The target is the tRNA threonylcarbamoyladenosine biosynthesis protein TsaE from Desulfobotulus.

Target sequence: METLSITRKSHSPEESFRLAESLGLRIQTPCRIALYGDLGAGKTHFVQGLASGLGVAEGSYVTSPSYALIHSYEARLPLHHADLYRLSHSDEVFDIGLYELMASEAVTVVEWAERMEGMEIFDLEIRIEIHGESERTIRAQASGLHFQDLLRSWQQVSHPE

Starting binder sequence: NREPRLTKVIAVRDRLNNLIMVFRYIDEEGRERVKVTVIEPYGKKTDMTLEEFKELAEKTPSLREKYEEILRKLQ

A model of the two together, with the target as the first chain:
Amino acid sequence: METLSITRKSHSPEESFRLAESLGLRIQTPCRIALYGDLGAGKTHFVQGLASGLGVAEGSYVTSPSYALIHSYEARLPLHHADLYRLSHSDEVFDIGLYELMASEAVTVVEWAERMEGMEIFDLEIRIEIHGESERTIRAQASGLHFQDLLRSWQQVSHPE
Amino acid sequence: NREPRLTKVIAVRDRLNNLIMVFRYIDEEGRERVKVTVIEPYGKKTDMTLEEFKELAEKTPSLREKYEEILRKLQ
């Protein structure tokens, strides 16, 4: 299976949001996304941009799902946002219903996806790296032609003019 | 026993990047069941029984290897 990895640089939270939004605009089919990054990298802000691109209604509050573990939003494709940071045991993933959502016709974004390490469940992996106060590197990786084509299309959204 | 209780999930991919998810669960009547969901890259989703997946895998060489892998992981 061939993989594609691309890198986007961001110099502000606003730029990170717009990059995520442009990706969301391009997602037209169900997609399982692992979102990695240290605390403070901007993972939830990235999900806010993604939600905007998917068409989550303006005025909806896309927030960290820390209490409920999974927040779901109506959009062009339903968006499920999960944060596994607080899970103590891998079997807790069964109890919150995440696997069933990942098999549904939806976009599912999982923060702190290392609890699901060893499974081939994600279509797209995104890693946000901190390089300064406002500087981020966003690396995206996909396997298979369909999701590689998504990343290629997204890569072409690079001119701020 | 009003809701099924999931006890195991297996997720593997074949060479065409189809996602094969296998759910082992206790149904509302307390019986152990297995459901297989095959998700194609463009999103087409097909639910089937383990027996139906076996029949599909017998006709598809790349899936036969995955069926054997799934059986080992289910015990």

Every structure and binding outcome described here is a computational prediction, not a measurement.

## Trial 1: Leu16Arg

Leu16 sits in a binder loop and makes no steady contact with the target. With Leu16Arg in place, predicted binding rises, and this variant becomes the working design. The arginine finds no steady partner either, so the contacts do not explain the gain.

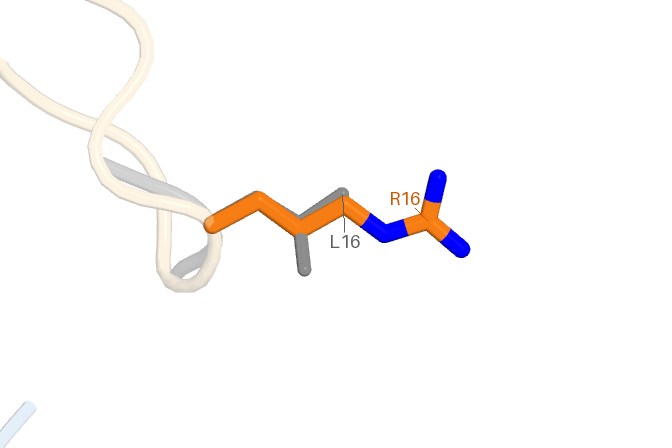
Leu16Arg, with the old side chain gray and the new one orange; target residues, blue in these close-ups, are too distant to appear here. Only one of the repeated predictions is pictured each time, with dashes for its possible hydrogen bonds; the text goes by what most predictions agree on, which may be fewer bonds.

## Trial 2: Arg13Asn/Ile39Leu/Tyr42Ser

Arg13, on the binder's first strand, forms a salt bridge with target Asp123 and hydrogen bonds to the backbone of Glu120, Ile121 and Phe122, despite lying near the target's positively charged Arg32. Binder Ile39 rests on target Ala103, and binder Tyr42 on target His146.

The three mutations together appear to compromise predicted binding severely, and no reliable complex emerges. Asparagine lacks arginine's reach and charge, which makes position 13 a suspect, but any of the changes could contribute.

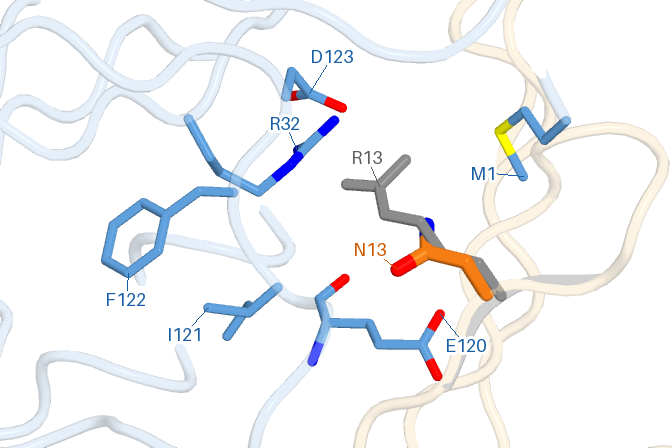
Arg13Asn overlaid on the working design's pose, with target Arg32 and Glu120 through Asp123.

## Trial 3: Val9Met

Val9, also on the first strand, lies against the target's hydrophobic Phe94, Tyr99 and Met119. For the Val9Met variant, binding is expected to stay level with the working design, so valine remains. Methionine keeps Tyr99 and Met119 but loses Phe94, and binder Pro41 loses touch with target His146. The patch seems to accept a longer nonpolar side chain without rewarding it.

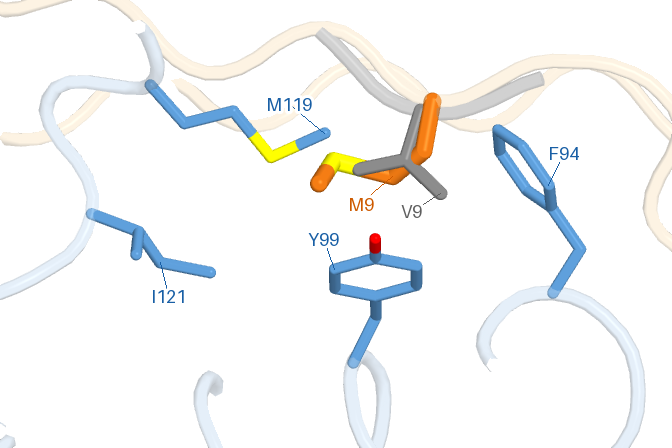
Val9Met with target Phe94, Tyr99, Met119 and Ile121.

## Trial 4: Ile39Ala

Ile39 extends from the binder's third strand onto Ala103, in a target helix. With Ile39Ala in place, predicted binding falls. The alanine only grazes target Arg32, and the backbone hydrogen bond between binder Ala11 and target Glu120 disappears. A methyl group is probably too short to reach Ala103, and the lost packing may let the sheet shift.

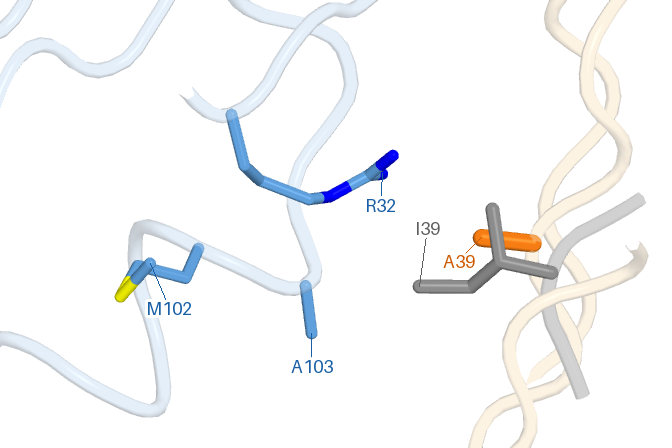
Ile39Ala with target Arg32, Met102 and Ala103.

## Trial 5: Met21Arg

Met21, on the binder's second strand, nestles among target Tyr99, Ala103 and Ile121. In the predictions, Met21Arg appears to weaken binding drastically. The variant has no dependable placement on the target. Arginine is long and flexible like methionine, but it would bring a charge into nonpolar surroundings, a likely heavy cost.

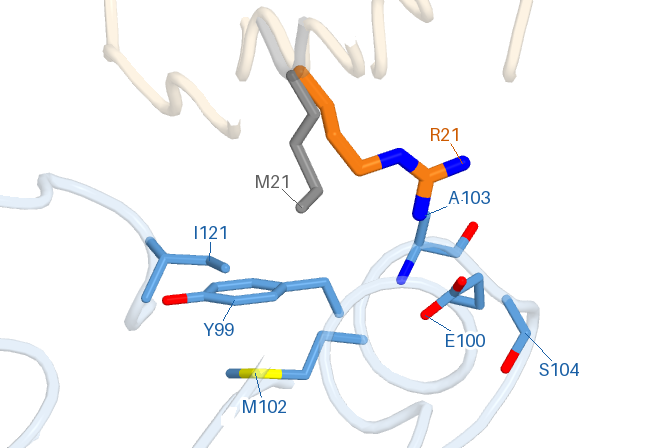
Met21Arg overlaid on the working design's pose, with target Tyr99, Glu100, Ala103 and Ile121.

## Trial 6: Met21Ala

Here the same methionine, bridging target Tyr99, Ala103 and Ile121, becomes alanine. Binding of this variant is expected to drop far below that of the working design, and again the docking is uncertain. Alanine brings no charge, but it probably leaves a gap. Taken with the arginine result, this suggests that the site needs both bulk and hydrophobicity.

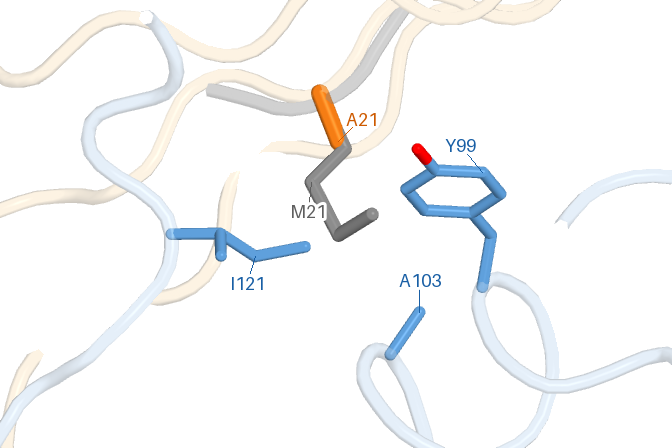
Met21Ala overlaid on the working design's pose, with target Tyr99, Ala103 and Ile121.

## Trial 7: Arg13His/Phe23Leu/Ile39Leu

Binder Arg13 engages the target loop from Glu120 to Asp123, while Phe23, on the second strand, covers target Tyr99 and Ala103, and Ile39 also meets Ala103. With all three mutations in place, predicted binding falls steeply, leaving no trustworthy arrangement to inspect. Histidine is short and mostly neutral, so it is unlikely to stand in for arginine, though the leucines' effects cannot be separated out.

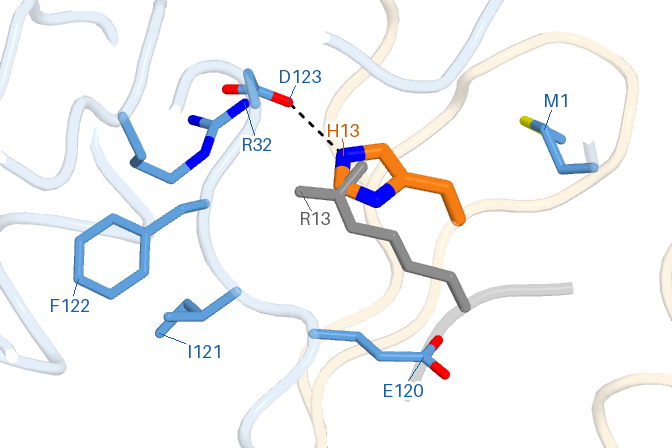
Arg13His with target Arg32 and Glu120 through Asp123.

## Trial 8: Asp14Arg/Leu19Asn/Lys45Arg

In the binder, Asp14 has no steady partner, Leu19 on the second strand leans on target Arg32 and Ile121, and Lys45 on the fourth only brushes target Ala103 and Ser104. This combination appears to be very damaging to predicted binding, and the complex is poorly defined. Putting a polar amide against Ile121 is a plausible cause, but Leu19Asn is not tested alone.

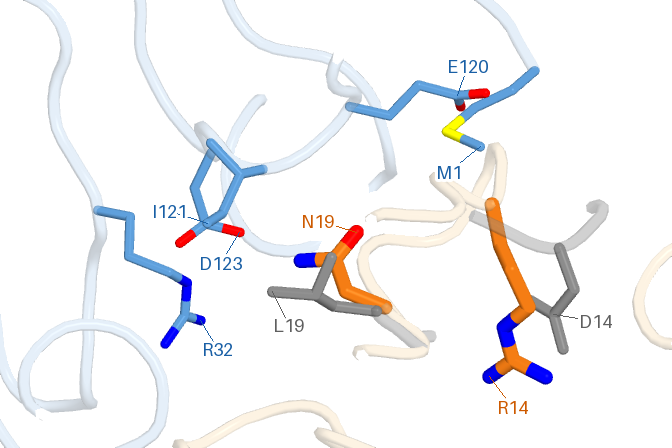
Leu19Asn and Asp14Arg overlaid on the working design's pose, with target Arg32, Glu120, Ile121 and Asp123.

## Trial 9: Lys45Thr

Binder Lys45 makes only glancing contact with target Ala103 and Ser104. For Lys45Thr, binding is expected to match the working design, which keeps its lysine. Threonine just skims Ala103, so one marginal contact replaces another, suggesting that the lysine contributes little.

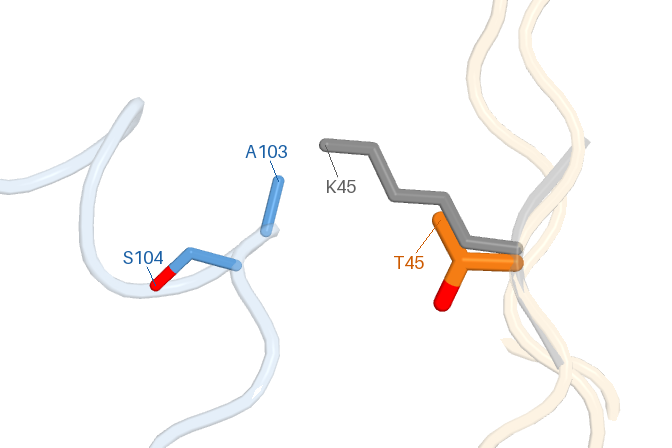
Lys45Thr with target Ala103 and Ser104.

## Trial 10: Arg13Trp

This time binder Arg13, with its salt bridge to target Asp123 and its hydrogen bonds to the neighboring backbone, is changed alone. With Arg13Trp in place, predicted binding collapses, and no convincing complex forms. The single mutation shows that a change here is enough for a large loss. Tryptophan offers bulk, but the site probably needs the charge and spread of hydrogen-bond donors that a guanidinium group supplies.

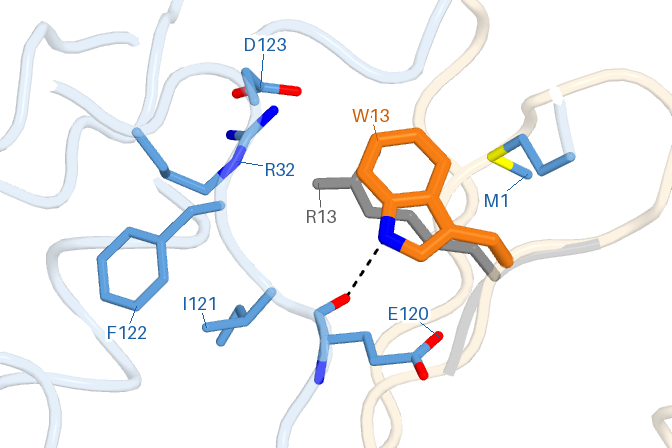
Arg13Trp with target Arg32 and Glu120 through Asp123.

## Trial 11: Arg15Trp

Arg15 lies in the loop between the binder's first two strands, with no lasting target contact. Arg15Trp appears to be neutral for predicted binding and is not kept. The new ring only brushes target Met1, presumably burying too little surface to matter.

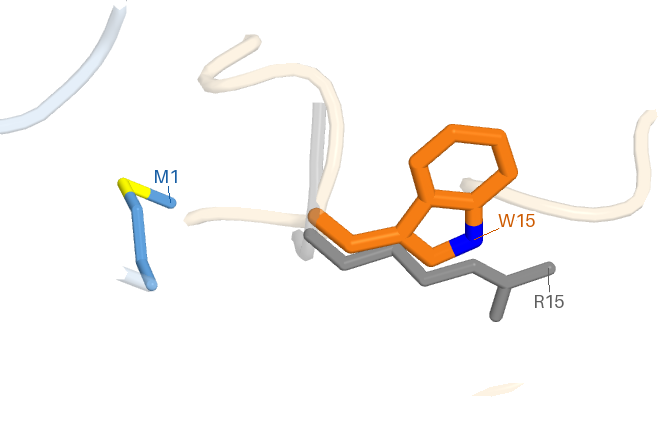
Arg15Trp with target Met1.

## Trial 12: Asn17Leu

Asn17, on the binder's second strand, hydrogen bonds to the backbone of target Ser143 and sits against Gly144. Binding of the Asn17Leu variant is expected to decrease sharply relative to the working design.

Leucine contacts target Met1 and Gly144, but its side chain cannot make the hydrogen bond. Binder Ala11 also loses its backbone bond to target Glu120, and binder Pro41 comes off target His146. The amide therefore seems to help position the binder in a way that a similarly sized hydrocarbon cannot.

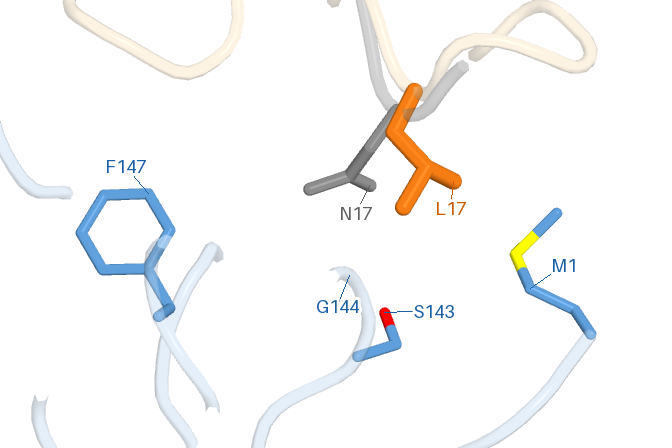
Asn17Leu with target Met1, Ser143, Gly144 and Phe147.

## Trial 13: Arg13Leu/Ile39Leu/Pro41Gln

Binder Arg13 holds the target's Glu120 to Asp123 loop, Ile39 meets target Ala103, and Pro41, in a binder loop, rests on target His146. With these mutations in place, predicted binding falls a long way, and the binder's position is unresolved. Leucine can supply none of arginine's polar side-chain contacts, which could be explanation enough. Ile39Leu has appeared only alongside replacements of Arg13, so its own effect is unknown, as is that of Pro41Gln.

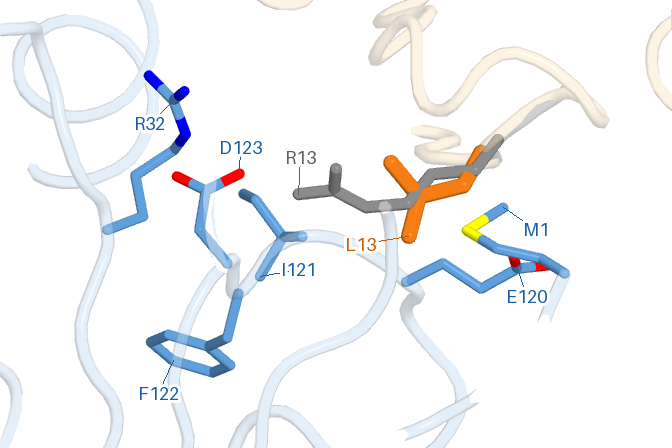
Arg13Leu overlaid on the working design's pose, with target Arg32 and Glu120 through Asp123.

## Trial 14: Val9Ile/Lys45Arg/Thr60Asp

Binder Val9 touches target Phe94, Tyr99 and Met119, Lys45 grazes target Ala103 and Ser104, and Thr60 sits in a loop with no steady partner. Together these mutations appear to boost predicted binding, and all three enter the working design.

Arg45 forms a salt bridge with target Glu100 and a hydrogen bond to the Ala103 backbone. Ile9 keeps Tyr99 and Met119 but not Phe94, and Asp60 makes no steady contact. Elsewhere, binder Lys35 also pairs with Glu100, and binder Leu6 gains contact with target Ile96. The new pairing around Glu100 is an attractive explanation, although no single mutation can be credited.

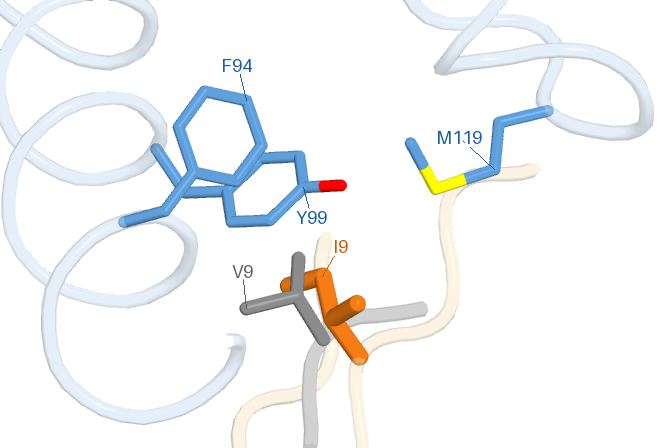
Val9Ile with target Phe94, Tyr99 and Met119.

## Trial 15: Ala11Gly/Arg13Glu/Arg45Lys

Binder Ala11 fits against target Met119 and Ile121 and shares a backbone hydrogen bond with Glu120. Binder Arg13 pairs with target Asp123, and binder Arg45 with target Glu100. Binding of this triple variant is expected to be much weaker than that of the working design, and no credible binding mode is found. Glutamate at position 13 would face an acid and backbone carbonyls, likely a repulsive setting. Glycine may also loosen the strand, and lysine may give up the contacts of Arg45.

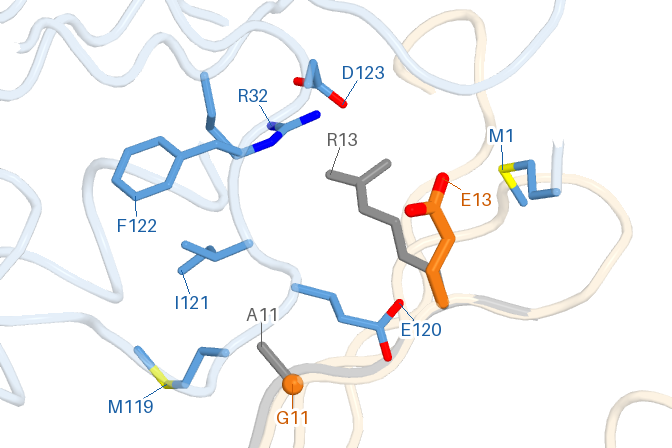
Arg13Glu and Ala11Gly overlaid on the working design's pose, with target Arg32 and Met119 through Asp123.

## Trial 16: Tyr42Arg

Tyr42, in a binder loop, lies against target Thr29 and His146. With Tyr42Arg in place, predicted binding falls. Arginine still reaches His146 but loses Thr29. A broad aromatic ring probably spans the pair better than a flexible, charged chain.

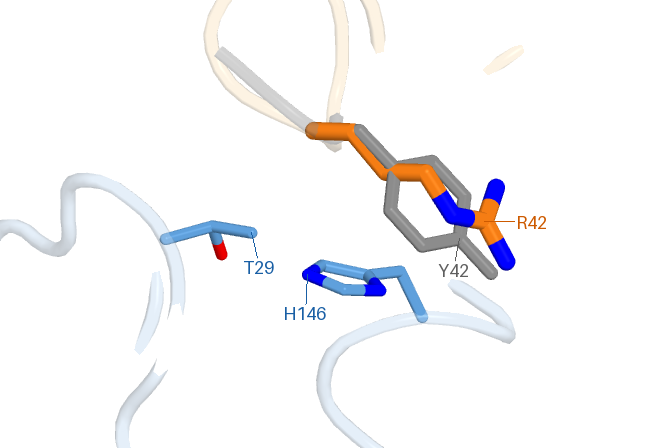
Tyr42Arg with target Thr29 and His146.

## Trial 17: Arg45Leu

Binder Arg45 makes its salt bridge to target Glu100 and its hydrogen bond to the Ala103 backbone. In the predictions, Arg45Leu appears to compromise binding. Leucine settles against target Ala103, Ser104 and Glu105, and binder Thr37 and Ile39 gain contacts, but both polar links are gone and binder Pro41 leaves target His146. Extra packing does not seem to repay these losses, supporting a real contribution from the arginine.

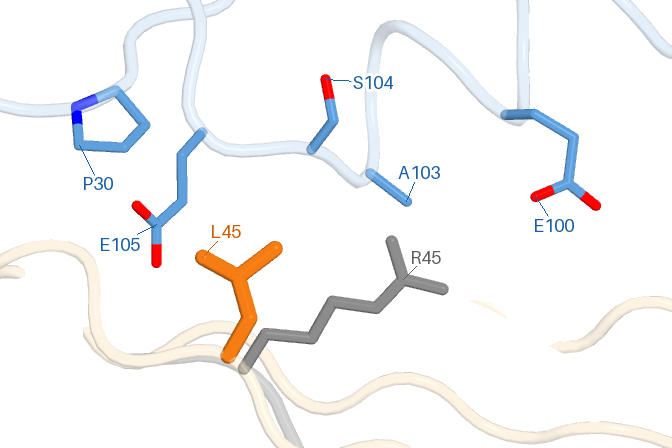
Arg45Leu with target Glu100, Ala103, Ser104 and Glu105.

## What the target wants from a binder

The best design comes from trial 14 and carries Val9Ile/Leu16Arg/Lys45Arg/Thr60Asp. Its modelled interface is confident, and it is predicted to bind far better than the starting design.

Final binder sequence: NREPRLTKIIAVRDRRNNLIMVFRYIDEEGRERVKVTVIEPYGKRTDMTLEEFKELAEKDPSLREKYEEILRKLQ

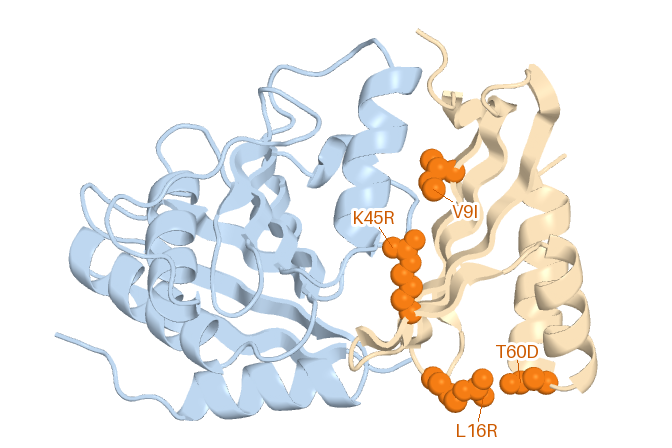
The final complex, with the target pale blue, the binder pale orange and side chains that differ from the start as orange spheres.

The predictions favor a sheet that lays nonpolar side chains over target Tyr99, Ala103, Met119 and Ile121. Binder Met21 is central and seems to need both size and hydrophobicity, while Ile39 needs enough length to reach Ala103. Leu6, Ala11, Leu19 and Phe23 complete this face, though none is tested alone, and position 9 accommodates valine, methionine or isoleucine.

Around that patch, the predictions favor specific polar partners: binder Arg13 for target Asp123 and the adjacent backbone, Asn17 for the Ser143 backbone, and Arg45, joined by Lys35, for Glu100. At the rim, they prefer tyrosine to arginine at binder position 42, against target Thr29 and His146. They argue against replacing Arg13, shrinking or charging the hydrophobic center, and trading the hydrogen bonds of Asn17 or Arg45 for nonpolar contact.